# Binder replacements against a Rieske domain-containing protein

The target is a Rieske domain-containing protein from Chitinophagaceae, and the sequence shown may be only one domain of it.

Target sequence: MERRKFIVQTATPFLVFCAACSKSGNSTNSSSVDFTIDITNTITTPGSSITRDGVIVVRVNAQNTNSSFIAFQVECTHAANPIVWNQSAQQFNCNLHGSVFSITGAVINGPANRPLKAFNLSLTGNNLRVTG

Starting binder sequence: SREEMREEMRKQISIAKNLLANNGPNPHPEQMERMLRELERMAEEETEESEDEIMARFSRKMNEFVRAMMRNHQEQQRLLQQQ

Computed backbone of the complex, before any changes:
Amino acid sequence: MERRKFIVQTATPFLVFCAACSKSGNSTNSSSVDFTIDITNTITTPGSSITRDGVIVVRVNAQNTNSSFIAFQVECTHAANPIVWNQSAQQFNCNLHGSVFSITGAVINGPANRPLKAFNLSLTGNNLRVTG
Amino acid sequence: SREEMREEMRKQISIAKNLLANNGPNPHPEQMERMLRELERMAEEETEESEDEIMARFSRKMNEFVRAMMRNHQEQQRLLQQQ
Repeated sequence: MERRKFIVQTATPFLVFCAACSKSGNSTNSSSVDFTIDITNTITTPGSSITRDGVIVVRVNAQNTNSSFIAFQVECTHAANPIVWNQSAQQFNCNLHGSVFSITGAVINGPANRPLKAFNLSLTGNNLRVTG
Repeated sequence: SREEMREEMRKQISIAKNLLANNGPNPHPEQMERMLRELERMAEEETEESEDEIMARFSRKMNEFVRAMMRNHQEQQRLLQQQ
């Protein structure tokens, strides 16, 4: 797991925070994604998407369930170019070098060779929470 | 790292399960269950392959799963229309 620059190495002389061998408890990941979308007026039709905080969120069908949406990193894993959703093909495309990813984020066609990072979705009423 | 790769594979499997459940009745449920078990086995296996080789093999199997899921969904929709 990579450290962020604001995650200070354990330079403190105290073991006051020692829950542990490094007293290192777990650093809070400040780059964690946590936002909520109101789906009554956003991404209302299958194939529509919104990009926020580096995440592309796509509606894949007309229903309103946890499985009606998918969420992945918006940047292609080959180069930091944004991906776009193709509803008829049910795939993501990166137009820079032609990488293709499936509805699960798996690589269909290179040059990308790593899957898209997936984010968690939780729908409560009309509020779709994206975390990860 | 190898564990980070396995966590991503498990997330992809979780997404695949959710999408399958969203499609309603499945005309070939044992086929889809077998393919999910194979994906789960691949995510946990110990192998000498590089991470790139593992991911390539896993991605091919996941893409087979997705294609089968889509075909089965289309078949189910046609069967419902024939009633």

Every structure and every effect described here was computed, judged from the modelled contact surface between the two proteins, and none was measured in a laboratory.

## Step 1: S59Q

When S59Q was modelled in the starting design, the first template, the complex with the target was predicted to be strongly stabilized. Position 59 sits in the binder's third helix. In the template, S59 made only slight contact with the target's A106 and V107. The replacement, Q59, lay against A106, V107 and P115, and its side chain hydrogen-bonded to the backbone of V107 and N113. A likely reason is that Q is longer than S and still polar, so it could cover more of the target's surface and also hydrogen-bond there. S59Q was carried forward, and the design bearing it became the new template.

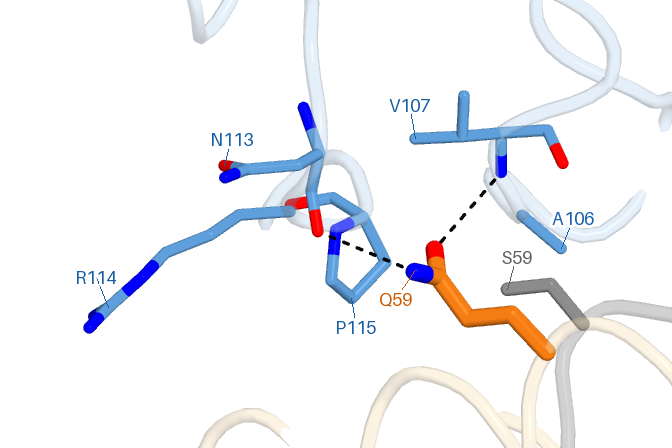
Close-up of S59Q, with the old side chain in gray, the new one in orange, and the target's A106, V107, N113, R114 and P115 in blue. The close-ups each come from a single predicted structure, whose polar contacts are dashed; the text goes by what most predictions agree on, which may be fewer bonds.

## Step 2: N63Y

Carrying N63Y, the binder was predicted to bind far worse than the template. Position 63 is also in the third helix, one turn along from Q59. The side chain of N63 hydrogen-bonded to the backbone of the target's V107. With Y63 in its place, the model no longer settled on a trustworthy placement of the binder, so no new contacts can be described for it. One plausible reading is that the large aromatic ring of Y was too bulky for a spot that had held the compact, polar N. The replacement was dropped, and the template still carried S59Q alone.

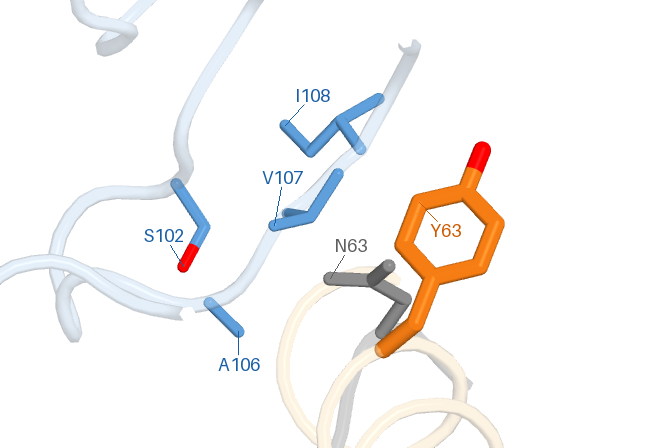
Close-up of N63Y beside the target's S102, A106, V107 and I108.

## Step 3: D52E

The effect of D52E on target engagement was predicted to be negligible, with the variant about level with the template. D52 lies near the start of the third helix and formed a salt bridge with the target's R114. E52 kept the negative charge on a side chain one carbon longer, yet in the model it lost that salt bridge and only grazed N113. Since the outcome hardly moved, the salt bridge from this position probably contributed little to the predicted binding. The replacement was not kept, and D52 stayed in the template.

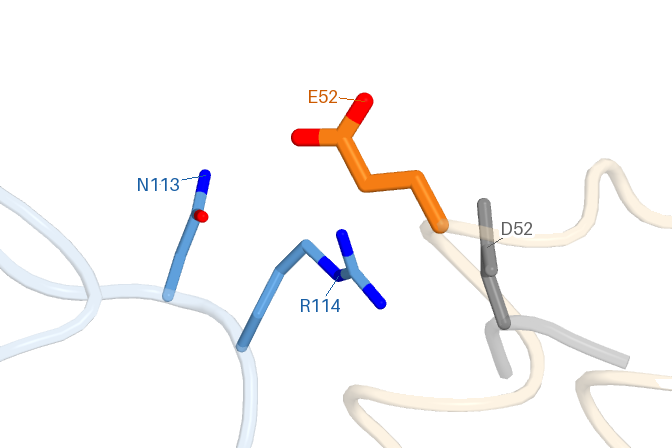
Close-up of D52E beside the target's N113 and R114.

## Step 4: E4P

E4P, when placed in the template, left predicted binding to the target about where it was. Position 4 is close to the beginning of the first helix. E4 had no lasting contact with the target, and neither did P4. P lacks the backbone hydrogen that helices normally use for their internal hydrogen bonds, so it can disturb a helix, but near a helix's start that cost is often small. With no contact to gain or lose, a flat result was unsurprising. The template was unchanged.

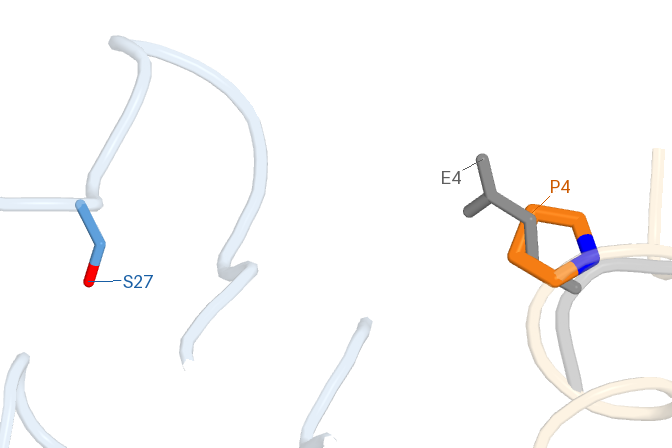
Close-up of E4P, with the target's S27 the only target residue drawn.

## Step 5: V66F

Variant V66F was annotated as strongly affinity-lowering, again as a prediction. V66 belongs to the third helix, where its small, greasy side chain rested against the target's I103. F is also hydrophobic, so the character of the contact was preserved on paper while its size grew considerably. The model gave no dependable placement for the variant, which means that the fate of the I103 contact cannot be read from it. The added bulk of the aromatic ring is the likeliest culprit, because polarity barely changed. V66 was retained, and the template stayed as it was.

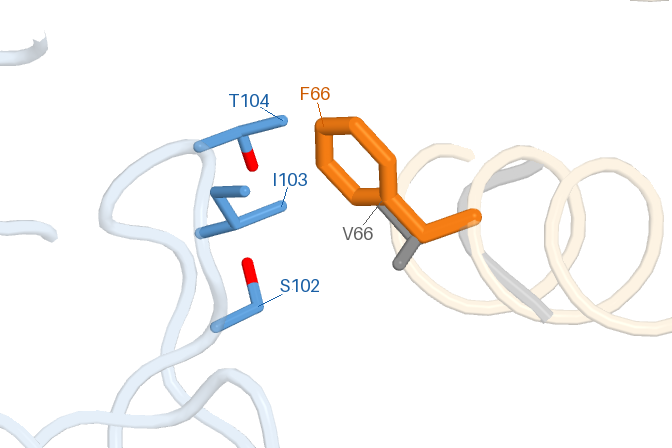
Close-up of V66F, the variant laid onto the earlier design's pose, beside the target's S102, I103 and T104.

## Step 6: E4K

The E4K variant's predicted affinity for the target was maintained, at about the template's level. This step returned to position 4 in the first helix, this time reversing the charge from negative to positive. Neither E4 nor K4 held any steady contact with the target. Together with the earlier proline, this suggests that position 4 lay outside the working interface: neither a rigid, uncharged residue nor an opposite charge made a noticeable difference. The replacement was not carried forward, and E4 remained.

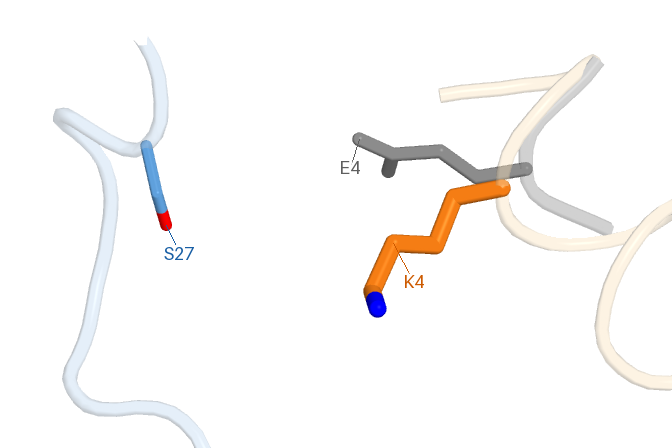
Close-up of E4K, with the target's S27 the only target residue drawn.

## Step 7: N22R

When N22R was modelled, the complex with the target was predicted to be destabilized, plainly though not drastically. N22 sits toward the end of the first helix. Its side chain hydrogen-bonded to the backbone of the target's S67 and rested against that same residue. R22 left S67 and lay against N61 instead. Nearby, the binder's N18 also lost a hydrogen bond that its own backbone had made to S67. The longer, positively charged R apparently could not stand in for the short, polar N at S67, and its new contact with N61 did not make up for the loss. N22 stayed in the template.

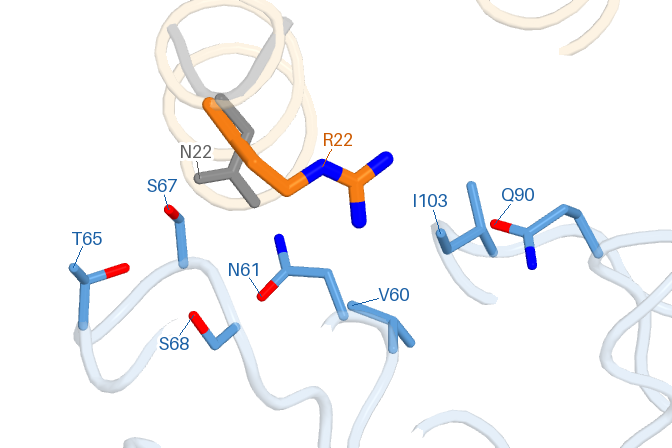
Close-up of N22R beside the target's V60, N61, T65, S67, S68, Q90 and I103.

## Step 8: Q12N

Carrying Q12N, the binder was predicted to bind worse than the template. Position 12 is in the first helix. The side chain of Q12 hydrogen-bonded to the backbone of the target's T104 and L116. N12 has the same amide group on a side chain one carbon shorter, and it kept only faint contact with T104 and P115. Elsewhere, N22 gained a hydrogen bond to S67 while the backbone of N18 lost one to the same residue. The shorter reach of N is a reasonable explanation for the weaker hold at position 12. The template kept Q12.

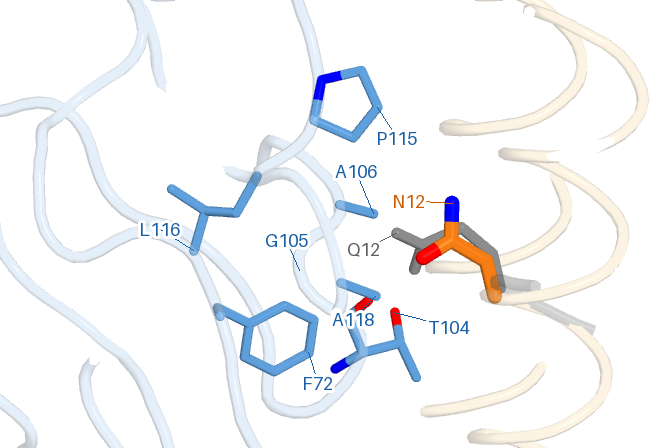
Close-up of Q12N beside the target's F72, T104, G105, A106, P115, L116 and A118.

## Step 9: Q59H

The effect of Q59H on target engagement was predicted to be a severe reduction relative to the template. This step revisited the third-helix position changed in the first step. Q59 rested against A106, V107 and P115, and its side chain hydrogen-bonded to the backbone of V107 and N113. With H59, the model offered no reliable placement, so it cannot be said which of these contacts survived. H can also hydrogen-bond, but its ring is stiffer and differently shaped from the flexible chain of Q, which may be why it was a poor substitute. Q59 was kept.

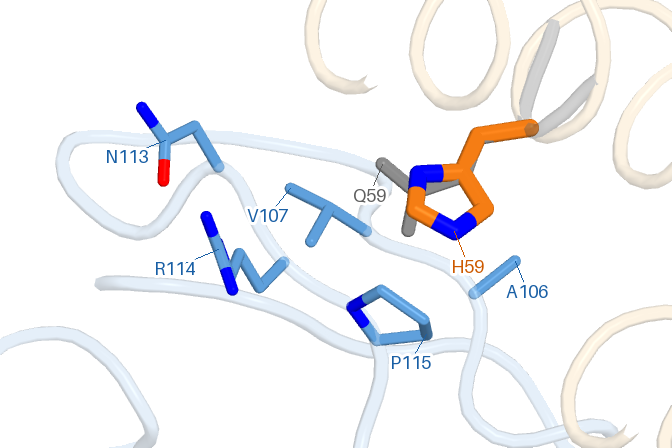
Close-up of Q59H, the variant laid onto the earlier design's pose, beside the target's A106, V107, N113, R114 and P115.

## Step 10: N26T

N26T, when placed in the template, favorably shifted predicted binding to the target, by a plain margin. Position 26 lies in the loop that follows the first helix. Neither N26 nor T26 had a steady contact with the target, and the one recorded change nearby was a loss: the backbone of N18 no longer hydrogen-bonded to S67. The contacts therefore do not explain the gain. An indirect effect through the binder's own loop is possible, but nothing here demonstrates it. N26T was carried forward, so the template now held S59Q/N26T.

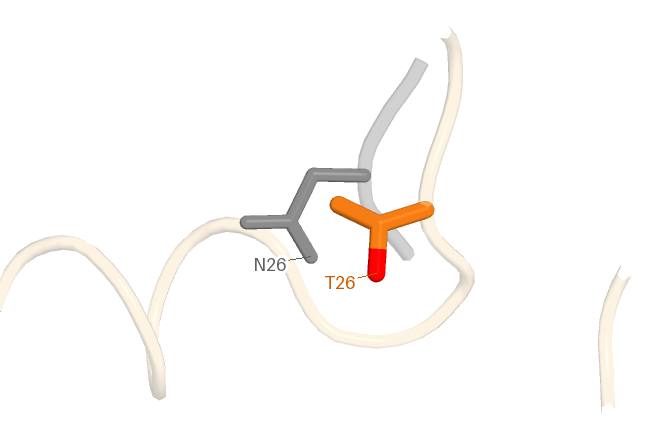
Close-up of N26T, where no target residue is close enough to be drawn.

## Step 11: Q12M

Variant Q12M was annotated as affinity-enhancing, a plain predicted gain over the template. In this template, Q12 had only light contact with T104, A106, P115 and L116, without the hydrogen bonds seen earlier. M12 touched fewer residues but lay more firmly against A106 and P115. M is about as long as Q but hydrophobic, and both of those target residues have nonpolar side chains, so a better match in polarity is the likely reason. The replacement was carried forward, and the template became S59Q/N26T/Q12M.

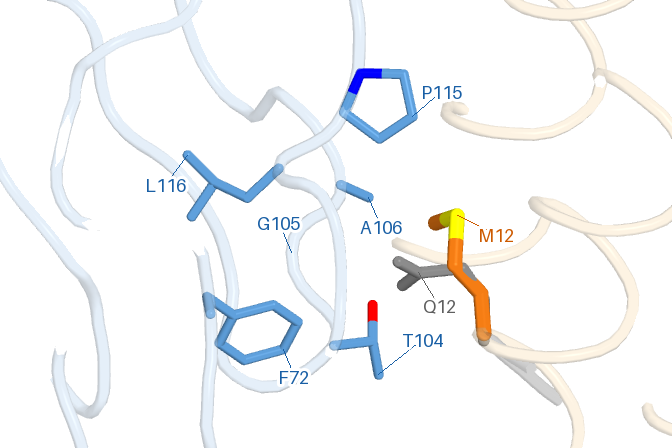
Close-up of Q12M beside the target's F72, T104, G105, A106, P115 and L116.

## Step 12: M12E

The M12E variant's predicted affinity for the target decreased sharply. The replacement put a negative charge where the template had just gained a hydrophobic side chain. M12 had rested against A106 and P115; E12 kept P115 but lost A106. In the third helix, Q59 also lost its side-chain hydrogen bond to the backbone of N113. A charged group was probably a poor match for these nonpolar neighbors, in keeping with the gain seen when M replaced Q. M12 stayed, and the template did not change.

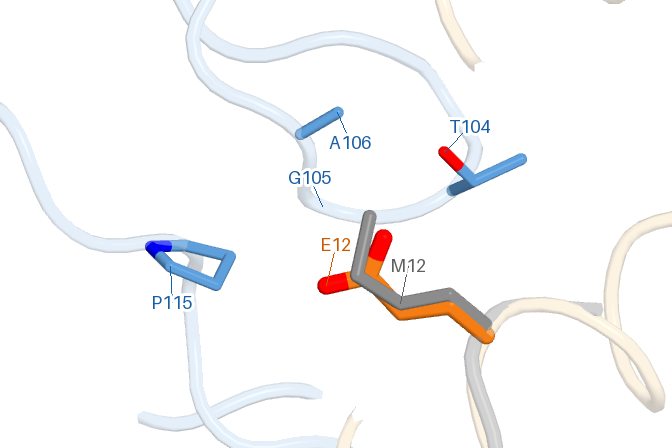
Close-up of M12E beside the target's T104, G105, A106 and P115.

## Step 13: K11E

When K11E was modelled, the complex with the target was predicted to be essentially unaffected. Position 11 is next to M12 in the first helix, but its side chain points elsewhere. K11 only brushed the target's A118, and E11 did the same. The replacement reversed the charge completely, yet A118 is small and uncharged, so it offered nothing for either charge to pair with. That fits the flat outcome. The template kept K11.

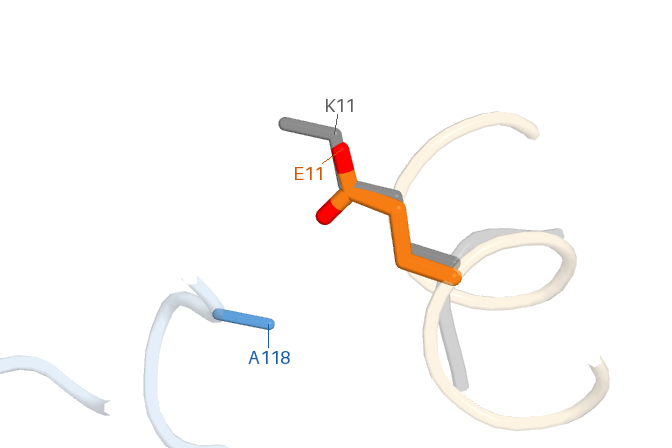
Close-up of K11E beside the target's A118.

## Step 14: E8D

Carrying E8D, the binder was predicted to bind about like the template. E8, in the first helix, formed a salt bridge with the target's R114. D8 has the same charge on a shorter side chain, and it held no steady contact with the target at all. Its reduced length probably accounts for the lost salt bridge. As with D52E, though, losing a salt bridge to R114 made no clear difference to the prediction. E8 was retained.

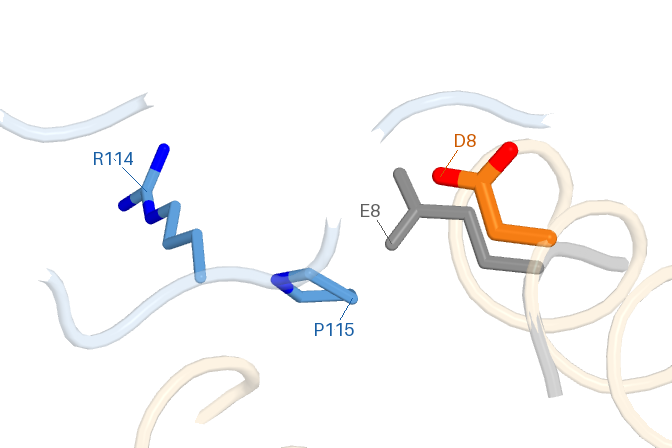
Close-up of E8D beside the target's R114 and P115.

## Step 15: M55Q

The effect of M55Q on target engagement was predicted to be slight at most, leaving the variant comparable to the template. M55 is in the third helix, where it rested against the target's P115. Q55 did the same. The two side chains are similar in length, which may be why the contact survived the switch from hydrophobic to polar. The replacement was not carried forward, and M55 stayed.

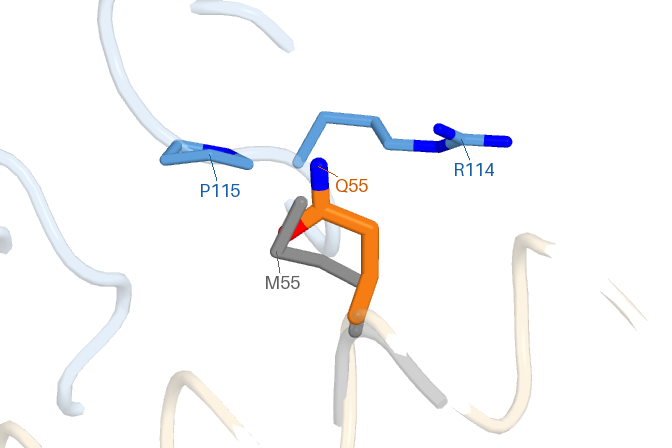
Close-up of M55Q beside the target's R114 and P115.

## Step 16: M55S

M55S, when placed in the template, left predicted binding to the target roughly where it was. This time the side chain at position 55 was cut down to a small polar one. M55 had rested against P115, while S55 made only light contact with N113, R114 and P115. Since neither the polar Q nor the much smaller S changed the outcome noticeably, the contact at position 55 probably added little. The template kept M55.

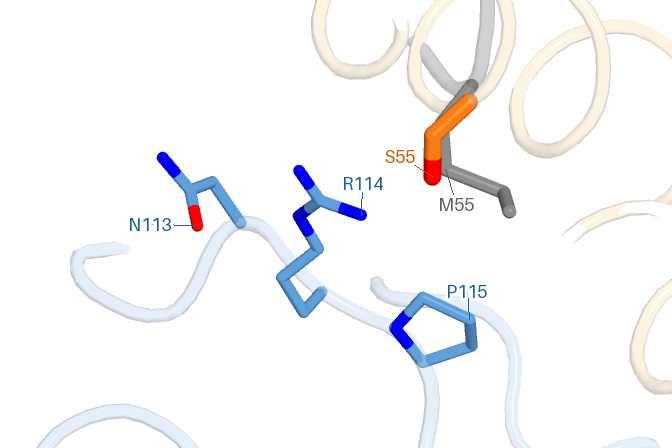
Close-up of M55S beside the target's N113, R114 and P115.

## Step 17: M62N

Variant M62N was annotated as affinity-preserving, with predicted binding about equal to the template's. M62, in the third helix, lay against the target's T104 and A106. N62 still lay against A106 and formed a hydrogen bond to T104. The new polar contact may have offset the loss of hydrophobic surface, which would fit the even result. The replacement was not kept, so the template stood unchanged.

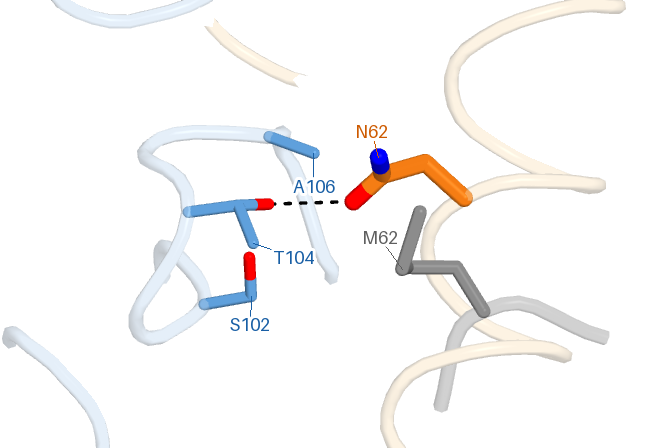
Close-up of M62N beside the target's S102, T104 and A106.

## The best design

The best design carried S59Q/N26T/Q12M and was predicted to bind far better than the starting design.

Final binder sequence: SREEMREEMRKMISIAKNLLANNGPTPHPEQMERMLRELERMAEEETEESEDEIMARFQRKMNEFVRAMMRNHQEQQRLLQQQ

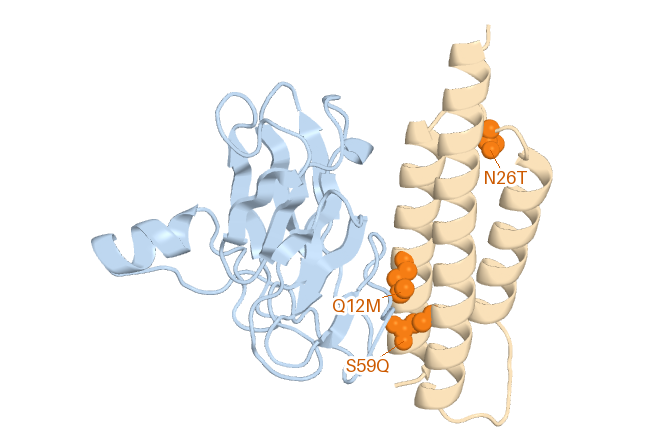
The whole final complex, with the target in pale blue, the binder in pale orange, and the side chains that differ from the start as orange spheres.

## What this target wants from a binder

The predictions favor a binder that lays its first and third helices across the target's loops around I103 to V107 and N113 to P115. Position 59 carried much of the effect: the long, polar Q was strongly preferred to S or H. Position 12 favored the hydrophobic M beside A106 and P115, with Q behind it, N weaker still, and the charged E a large step down from M.

Compact side chains were favored at two other third-helix positions, N63 facing V107 and V66 facing I103, where the aromatic replacements tried were predicted to be very costly. At position 22, a short, polar N suited S67 better than R did. I15 against F72 and T104, L19 against I103, and M70 against Q90 completed the modelled contact surface, but they were never varied, so their importance is untested.

Other positions looked tolerant. Those at 4, 11 and 55 accepted quite different side chains, 62 accepted N, and the salt bridges from E8 and D52 to R114 could each be lost alone without a clear penalty; losing both together was not tried. T at position 26 was favored for reasons the contacts do not reveal. Overall, the predictions favor long, well-matched side chains at 12 and 59, and advise against aromatic bulk at 63 and 66 and negative charge at 12.